# Editing a minibinder against Shewanella DsrE

The target is the sulfur reduction protein DsrE from Shewanella.

Target sequence: MKQIAVIFRTAPHRNGKAREGLEFALLAANLDQQVSLIFLDEGIFNLLAAQQPELIGNKDYIASFKAVDFYDIEPVLVAEEALAKFSLTQADLLYPASVSNAASIQQHLQSVDEVLVF

Starting binder sequence: SRKRLSREELEEFLAEDEEFRREFLSAESILEENGIPPDSPQYEAFLDMVSNIVARGREKNSSEDRRPNFRGLIRNVLSPAFQRLLELLQ

Predicted starting complex, target first:
């Protein structure tokens, strides 16, 4: 079993990378890897309803977050600096990600076996 | 401590749920037609994923979550992301 951190830096539907990252995370978790998700920069928009009304409110996005809980994907972290940059708080998020500072995120990334960026 | 089904346990589950069995057998046929035969690493990973979904669905006591999306699994097994994952796990 490997510990794998999946970082999201891009907004949903911009270039397909967020979709690829979530698919990879779910596949890895389904093969018994311990997966964590980290949302940085514009990647935090993957956690918002208001930025993608047709997608955040649709069943595909909701089904994906149910899969995160189903496979016990943890931790799910969101950068406090990214939220602050876009004037957002945890209450704005569709999924209850843990708000984390840069030092805590760096410490987590140093503790895992693999890091992938999307 | 994630628990997956043994092959024997998976066979028992397939005998118990005829609709699930039909979908499973159809997925096996589609994988073989796409160059993933029953003795390949990709097929073994497919079996592991199905077994994990079923075992987790039983553990969470939810009938909605214990049925794999076989179309989704087939797509995933055939995807570049899956190949990248297998290489990373070696």
């Amino acid at each position: 079993m490997k510990q794998i951190a999946v970082i999201f830096r891009t907004a949903p539907h911009r270039n397909g990378k967020a979709r690829e990252g979530l698919e990879f995370a779910l596949l890895a978790a389904n093969l018994d890897q311990q997966v964590s998700l980290i949302f940085l920069d514009e990647g935090i928009f993957n956690l918002l309803a208001a930025q993608q009304p047709e997608l955040i409110g649709n069943k595909d996005y909701i089904a994906s977050f149910k899969a995160v809980d189903f496979y016990d994907i943890e931790p799910v972290l969101v950068a406090e600096e990214a939220l602050a940059k876009f004037s957002l708080t945890q209450a704005d998020l569709l999924y209850p990600a843990s708000v984390s500072n840069a030092a805590s995120i760096q410490q987590h990334l140093q503790s895992v076996d693999e890091v992938l960026v999307f | 401590s994630r628990k997956r089904l043994s092959r024997e346990e998976l066979e028992e589950f397939l005998a118990e749920d005829e609709e699930f069995r039909r979908e499973f057998l159809s997925a096996e046929s589609i994988l073989e037609e796409n160059g993933i035969p029953p003795d390949s690493p990709q097929y073994e990973a497919f079996l592991d994923m199905v077994s994990n979904i079923v075992a987790r669905g039983r553990e969470k006591n939810s009938s909605e979550d214990r049925r794999p999306n076989f179309r989704g699994l087939i797509r995933n097994v055939l995807s570049p992301a899956f190949q990248r994952l297998l290489e990373l796990l070696q």

Every structure and outcome here is computed, with no experiment behind it.

## Arginine 2 to proline

Our first variant changes the binder's arginine 2 to proline, and predicted affinity holds about level. Arg2, in helix 1, hydrogen-bonds to the target's Gln34, whereas proline only grazes the target's Asp32, so that bond seems dispensable. The starting design remains our reference, the best so far and the base for each new variant.

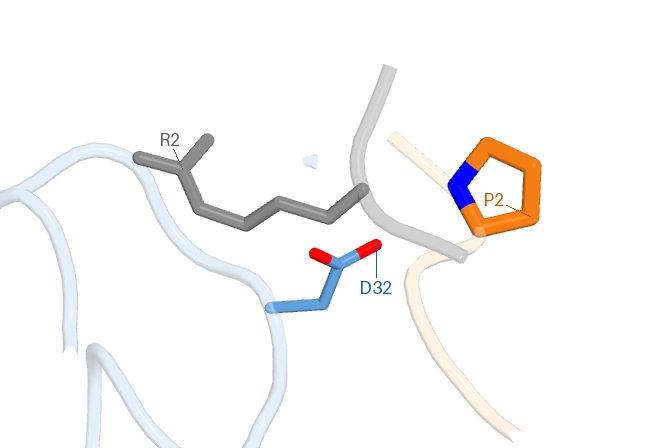
Arginine 2 to proline near target Asp32, with the old side chain gray, the new one orange and the target blue. In every panel, a dashed line is a polar contact in that particular model; the description keeps to bonds found in a majority of the models.

## Methionine 49 to alanine, aspartate 65 to phenylalanine

With this pair, predicted affinity falls. Met49, in helix 3, lies against the target's Leu27, Asn30 and Leu31, a patch that alanine hardly reaches. In a binder loop, Phe65 loses Asp65's contact with target Phe70. New polar contacts elsewhere apparently cannot compensate, and we keep the reference.

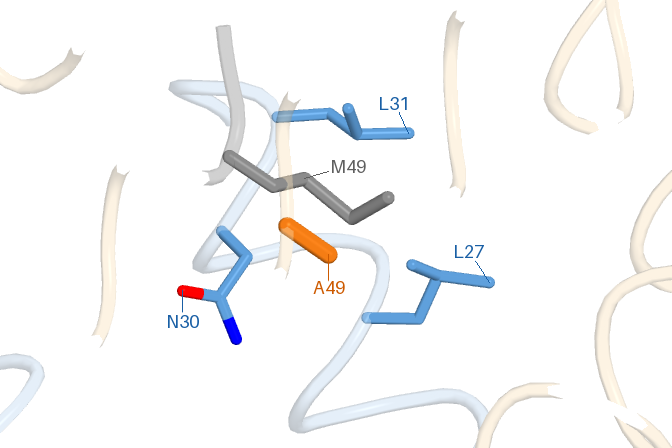
Methionine 49 to alanine, with target Leu27, Asn30 and Leu31.

## Methionine 49 to tyrosine, alanine 81 to phenylalanine

Here predicted affinity falls sharply, and no reliable binding arrangement emerges. In the reference, Ala81 of helix 5 brushes the target's Phe24 and Leu27, and Met49 also meets that leucine. Aromatic rings may overcrowd this patch, though either edit could be responsible.

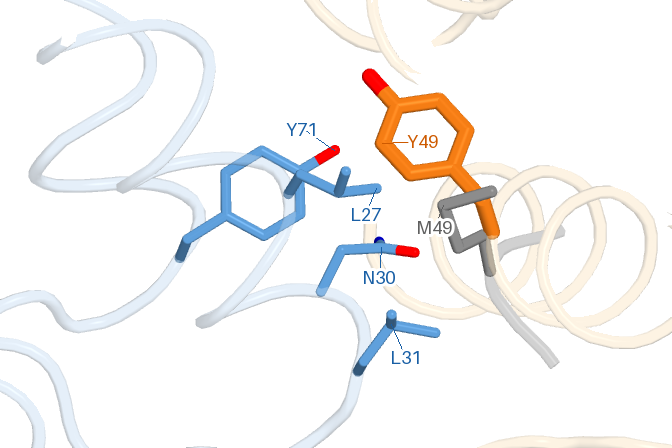
Methionine 49 to tyrosine, with target Leu27, Asn30, Leu31 and Tyr71.

## Lysine 60 to aspartate, leucine 73 to methionine

Predicted affinity falls with these edits. Lys60, in helix 3, rests on target Phe70 and forms a salt bridge with target Asp72. A short, negative aspartate does neither, which is the likelier cause. In helix 4, Met73 gives up only Leu73's glancing touch on target Asn30.

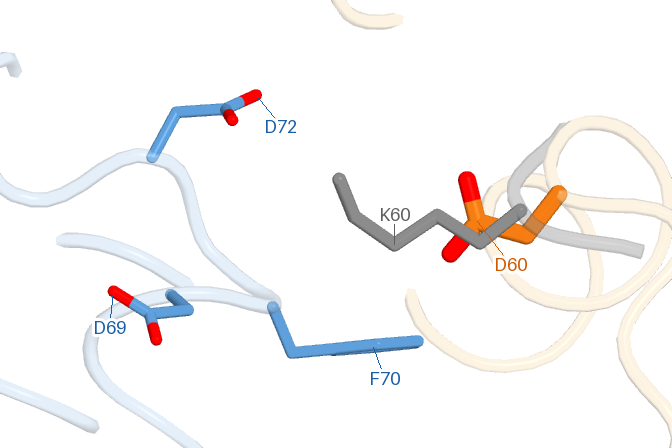
Lysine 60 to aspartate, with target Asp69, Phe70 and Asp72.

## Alanine 45 to phenylalanine, lysine 60 to leucine

This combination brings a steep fall in predicted affinity, and the binder cannot be placed with confidence. Ala45, in helix 3, sits against target Leu31, where a ring may not fit. Leucine at 60, meanwhile, has no charge to offer target Asp72.

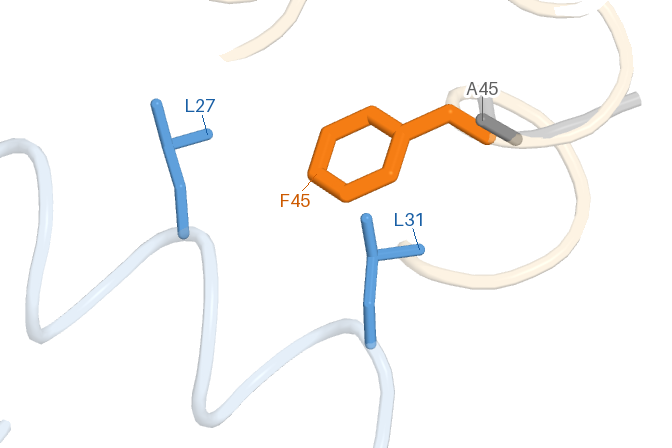
Alanine 45 to phenylalanine, overlaid on the earlier pose, with target Leu27 and Leu31.

## Methionine 49 to valine, arginine 56 to valine, leucine 89 to tryptophan

Predicted affinity falls a long way, leaving no trustworthy pose. In the reference, Arg56 of helix 3 lies on the target's Phe70 and Tyr71, hydrogen-bonds to the Phe70 backbone and pairs with Asp72. Valine lacks that reach and charge. But the variant also shortens Met49 and enlarges Leu89, which meets target Gln33 from helix 5, so we cannot separate the causes.

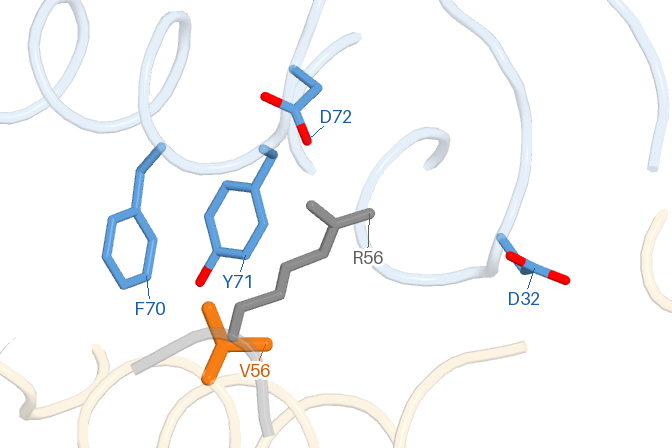
Arginine 56 to valine, with target Asp32, Phe70, Tyr71 and Asp72.

## Lysine 60 to glutamate, leucine 85 to glutamine

Together these produce a large fall in predicted affinity, with no dependable model of the complex. Leu85, in helix 5, nestles among the target's Phe24, Leu27, Ala28 and Leu31, a greasy setting that probably suits glutamine poorly. Glu60 would also bring negative charge toward target Asp72.

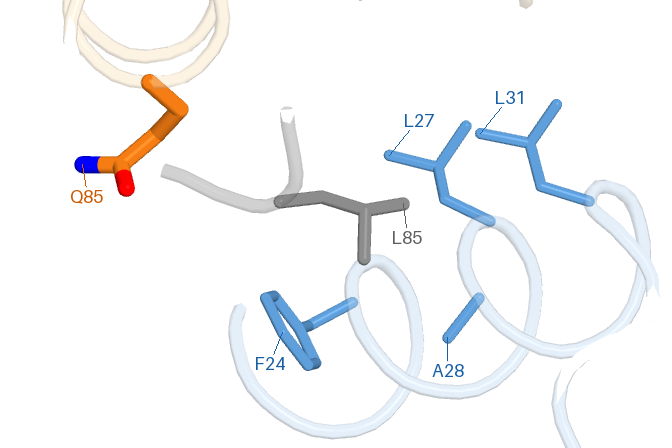
Leucine 85 to glutamine, overlaid on the earlier pose, with target Phe24, Leu27, Ala28 and Leu31.

## Asparagine 52 to serine, alanine 55 to arginine

With these helix 3 edits, predicted affinity rises. Ser52 keeps Asn52's hydrogen bond to target Asp32, though not the one to the target's Asn30 backbone. Arg55, like the alanine, makes no lasting contact.

Elsewhere, binder Arg56 trades its backbone bond to target Phe70 for a salt bridge with Asp32. The Met49 backbone bonds to target Asn30, and Leu89 reaches target Lys2. Perhaps the smaller serine lets the helix settle, or the added positive charge suits this acidic region. This variant becomes the reference.

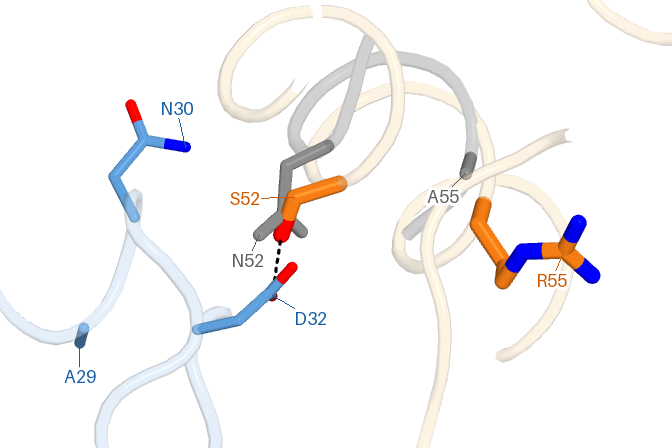
Asparagine 52 to serine and alanine 55 to arginine, with target Ala29, Asn30 and Asp32.

## Leucine 89 to phenylalanine

On this single edit, predicted affinity falls sharply. Phenylalanine touches the target's Lys2 and Gln33 just as leucine does, so the contacts do not explain the loss. Leucine stays.

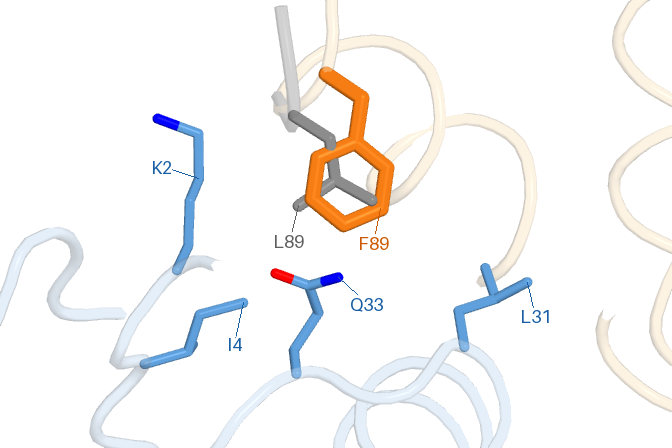
Leucine 89 to phenylalanine, with target Lys2, Ile4, Leu31 and Gln33.

## Asparagine 76 to serine, leucine 89 to glutamate

The result is a large fall in predicted affinity. In helix 4, Ser76 only skims target Leu27, where Asn76 rested. Glu89 replaces packing on the target's Lys2 and Gln33 with a hydrogen bond to Gln33. The binder shifts, with Met49 leaving target Leu31 and Ser52 exchanging target Asp32 for Asn30. The new contacts seem a poor substitute.

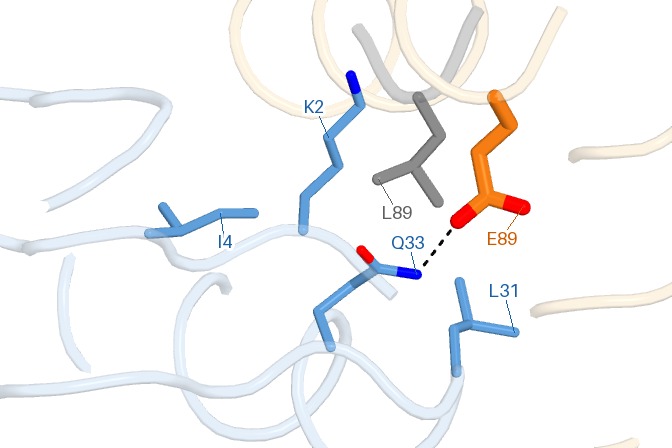
Leucine 89 to glutamate, with target Lys2, Ile4, Leu31 and Gln33.

## Serine 52 to phenylalanine, isoleucine 53 to valine, asparagine 76 to arginine

Predicted affinity falls steeply, and the binder's position becomes uncertain. Phenylalanine cannot supply Ser52's hydrogen bond to target Asp32. Valine may underfill the place Ile53 occupies against the target's Asn30, Phe70 and Tyr71, while Arg76 brings bulk and charge toward target Leu27. Any of these could contribute.

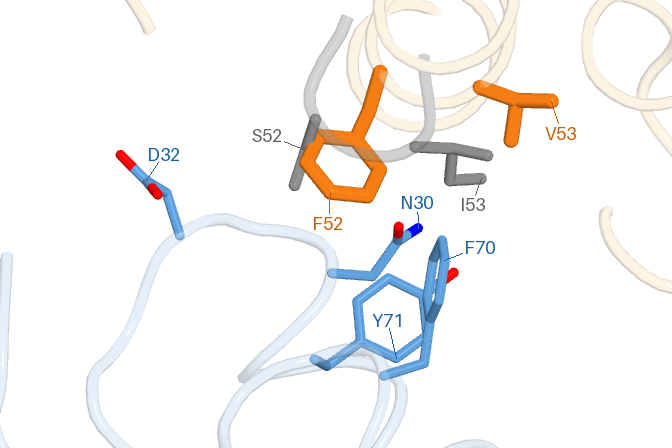
Serine 52 to phenylalanine and isoleucine 53 to valine, with target Asn30, Asp32, Phe70 and Tyr71.

## Serine 26 to lysine

This helix 2 edit makes predicted affinity rise. Neither residue has a steady contact with the target, so any explanation is indirect: lysine might favor the helix or improve the overall charge match. We carry Lys26 into the new reference.

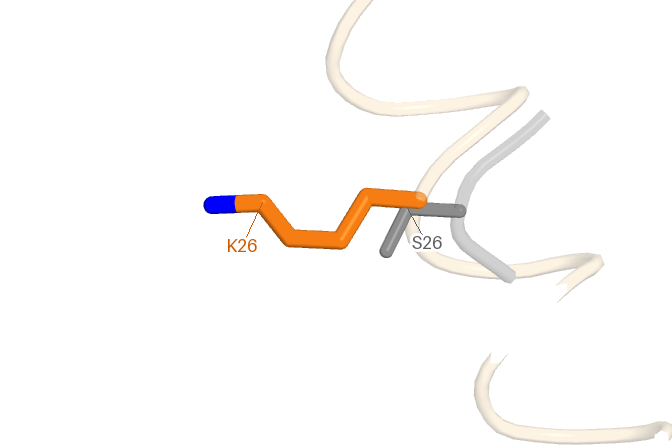
Serine 26 to lysine, with no target residue close enough to draw.

## Isoleucine 30 to phenylalanine, serine 63 to lysine, asparagine 76 to lysine

For this trio, predicted affinity rises. Binder positions 30, in helix 2, and 63, in a loop, have no steady target contact before or after, and Lys76 touches target Leu27 more lightly than Asn76 did. Elsewhere packing is gained: Met49 on target Leu27, Arg84 on target Phe24 and Leu88 on target Leu116. That suggests a better-seated binder, although no single edit can take credit. All three enter the reference.

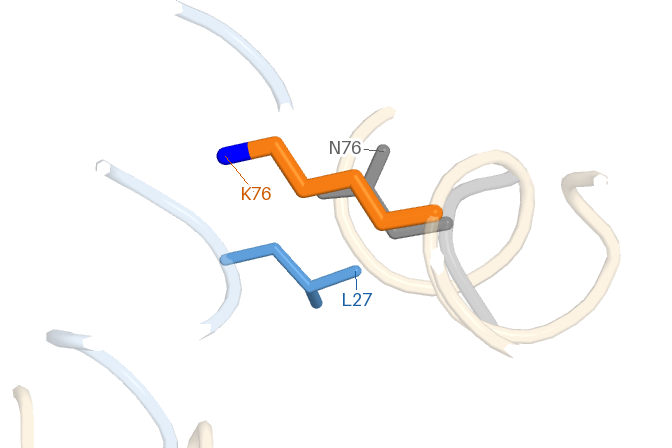
Asparagine 76 to lysine, with target Leu27.

## Arginine 71 to glutamate, leucine 88 to valine

Predicted affinity falls for this pair. Leu88, in helix 5, contacts the target's Ile4, Phe24, Glu114 and Leu116, and its backbone bonds to Lys2. The shorter valine loses Ile4 and Phe24, plausibly leaving a gap. Binder position 71, in helix 4, has no steady target contact either way, but its charge reversal may also matter.

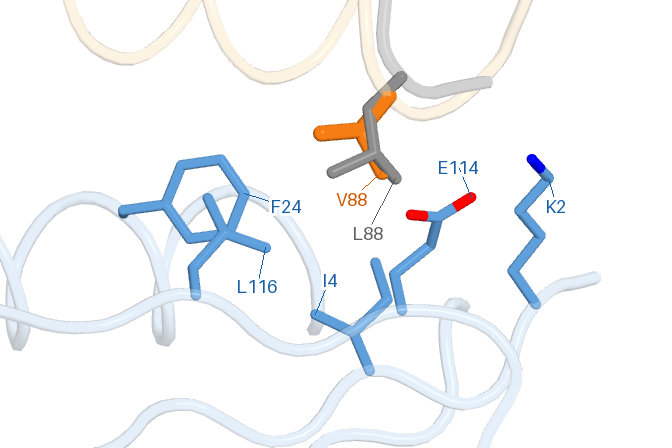
Leucine 88 to valine, with target Lys2, Ile4, Phe24, Glu114 and Leu116.

## Glutamate 18 to proline

Predicted affinity is essentially unchanged by this edit. Neither residue engages the target from this spot in helix 2. Proline often disrupts helices but appears tolerated here, and the reference stays as it is.

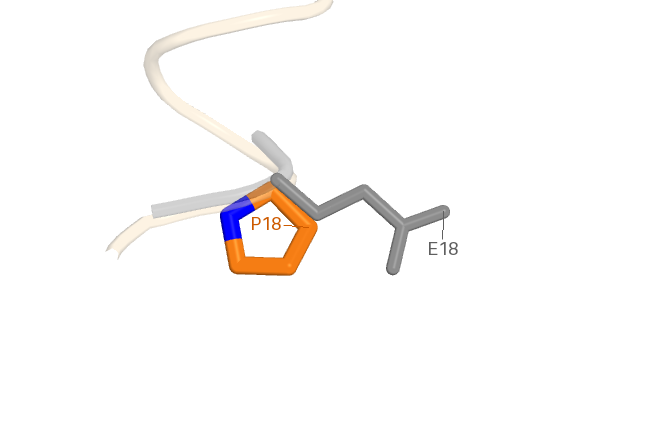
Glutamate 18 to proline, with no target residue within drawing range.

## Alanine 27 to glycine, arginine 71 to glutamate

These edits send predicted affinity falling sharply. Neither binder position holds a target contact before or after, yet Met49 loses target Leu27, while Lys76 gains a salt bridge with target Glu23. Glycine may loosen helix 2, or the charge reversal may act at a distance.

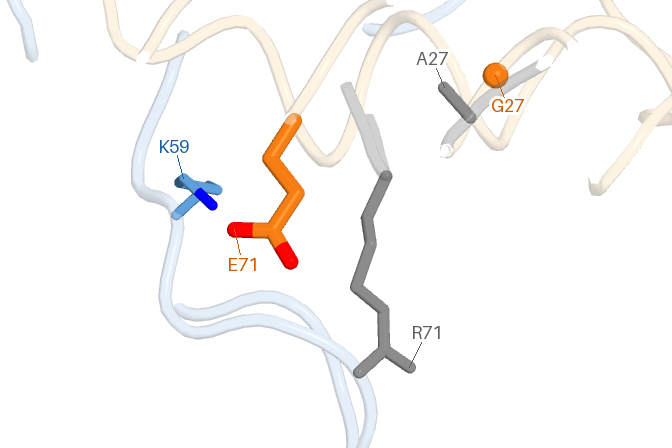
Arginine 71 to glutamate and alanine 27 to glycine, with the old binder overlaid on the new pose and target Lys59 drawn.

## Serine 6 to glutamate, glutamate 59 to arginine, leucine 88 to valine

We see a large fall in predicted affinity. Where Ser6 of helix 1 made no lasting contact, glutamate approaches target Asp32, probably repelling it. Val88 loses the target's Ile4, Phe24 and Leu116. Position 59, in helix 3, remains without a partner, but neighboring Lys60 loses its salt bridge to target Asp72.

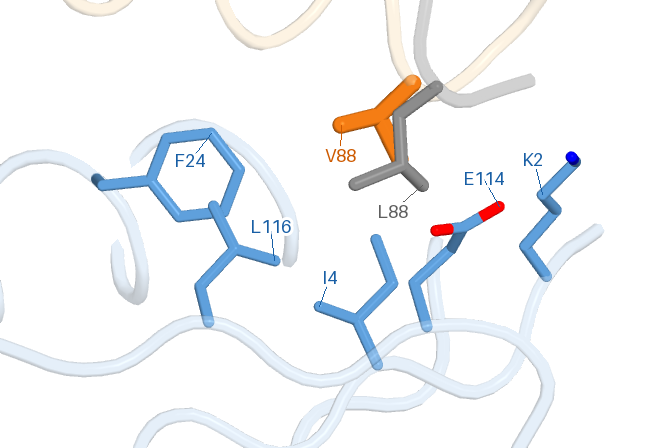
Leucine 88 to valine, with target Lys2, Ile4, Phe24, Glu114 and Leu116.

## Glutamate 33 to arginine

With this edit alone, predicted affinity falls steeply. Neither side chain steadily contacts the target from helix 2. Even so, Ser52 loses target Asp32 and Ile53 leaves the target's Phe70 and Tyr71, while Pro68 picks up that Phe70 and Lys76 pairs with target Glu23. The edit may disturb how helix 3 sits, and it shows that extra positive charge is no general recipe.

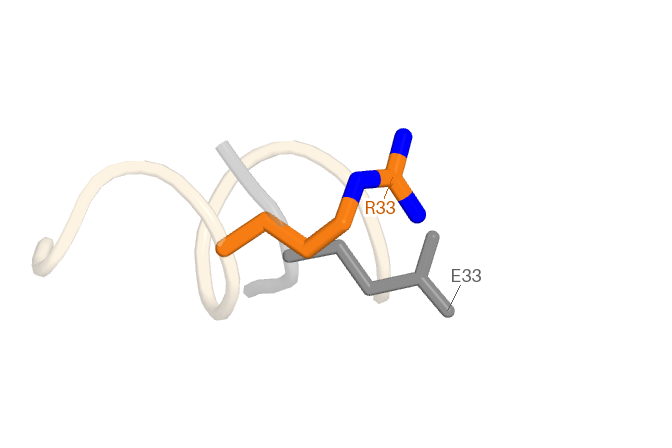
Glutamate 33 to arginine, with the old binder overlaid on the new pose and no target residue near enough to draw.

## Proline 68 to phenylalanine, arginine 71 to glutamate

Predicted affinity falls with this combination. Phe68 reaches from a loop to target Ala63, a contact proline lacks, and binder Asn69 meets the target's Phe70 and Tyr71. Glu71 again has no target partner. However, Phe82 loses target Leu31, and Leu88 loses target Leu116 and its bond to Lys2. Those helix 5 losses may outweigh the gains.

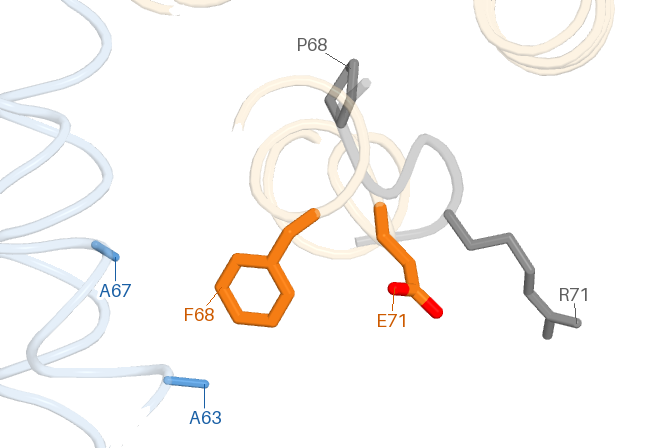
Proline 68 to phenylalanine and arginine 71 to glutamate, with target Ala63 and Ala67.

## What this target wants from a binder

The best design is our last reference, carrying Lys26, Phe30, Ser52, Arg55, Lys63 and Lys76. Its predicted affinity is far above that of the start, and its interface is modelled with confidence.

Final binder sequence: SRKRLSREELEEFLAEDEEFRREFLKAESFLEENGIPPDSPQYEAFLDMVSSIVRRGREKNSKEDRRPNFRGLIRKVLSPAFQRLLELLQ

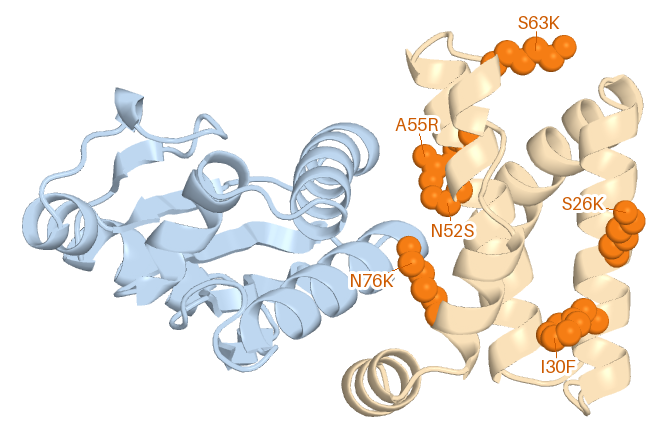
The final complex, with the target pale blue, the binder pale orange and the changed side chains as orange spheres.

The predictions favor medium-sized nonpolar side chains over the target's hydrophobic surface. Binder Met49, Phe82 and Leu85 between them cover the target's Phe24, Leu27, Ala28 and Leu31, and Ile53 meets its Phe70 and Tyr71. Leucine is favored at 88, reaching the target's Ile4 and Leu116, and at 89, beside its Lys2 and Gln33.

For the target's acidic Asp32 and Asp72, the predictions favor hydrogen-bond donors and long, positive side chains on helix 3. In the final model, Ser52 and Arg55 engage Asp32, Lys60 pairs with Asp72, and Arg56 bridges both.

They disfavor phenylalanine at binder position 89 and arginine at 33, each tested alone. More tentatively, because the edits came in groups, they argue against shortening 49, 53, 56 or 88, putting rings at 45, 49, 52 or 81, making 85 or 89 polar, and placing acids at 6, 60 or 71. Positions without target contacts can move predicted affinity either way, so they deserve attention too.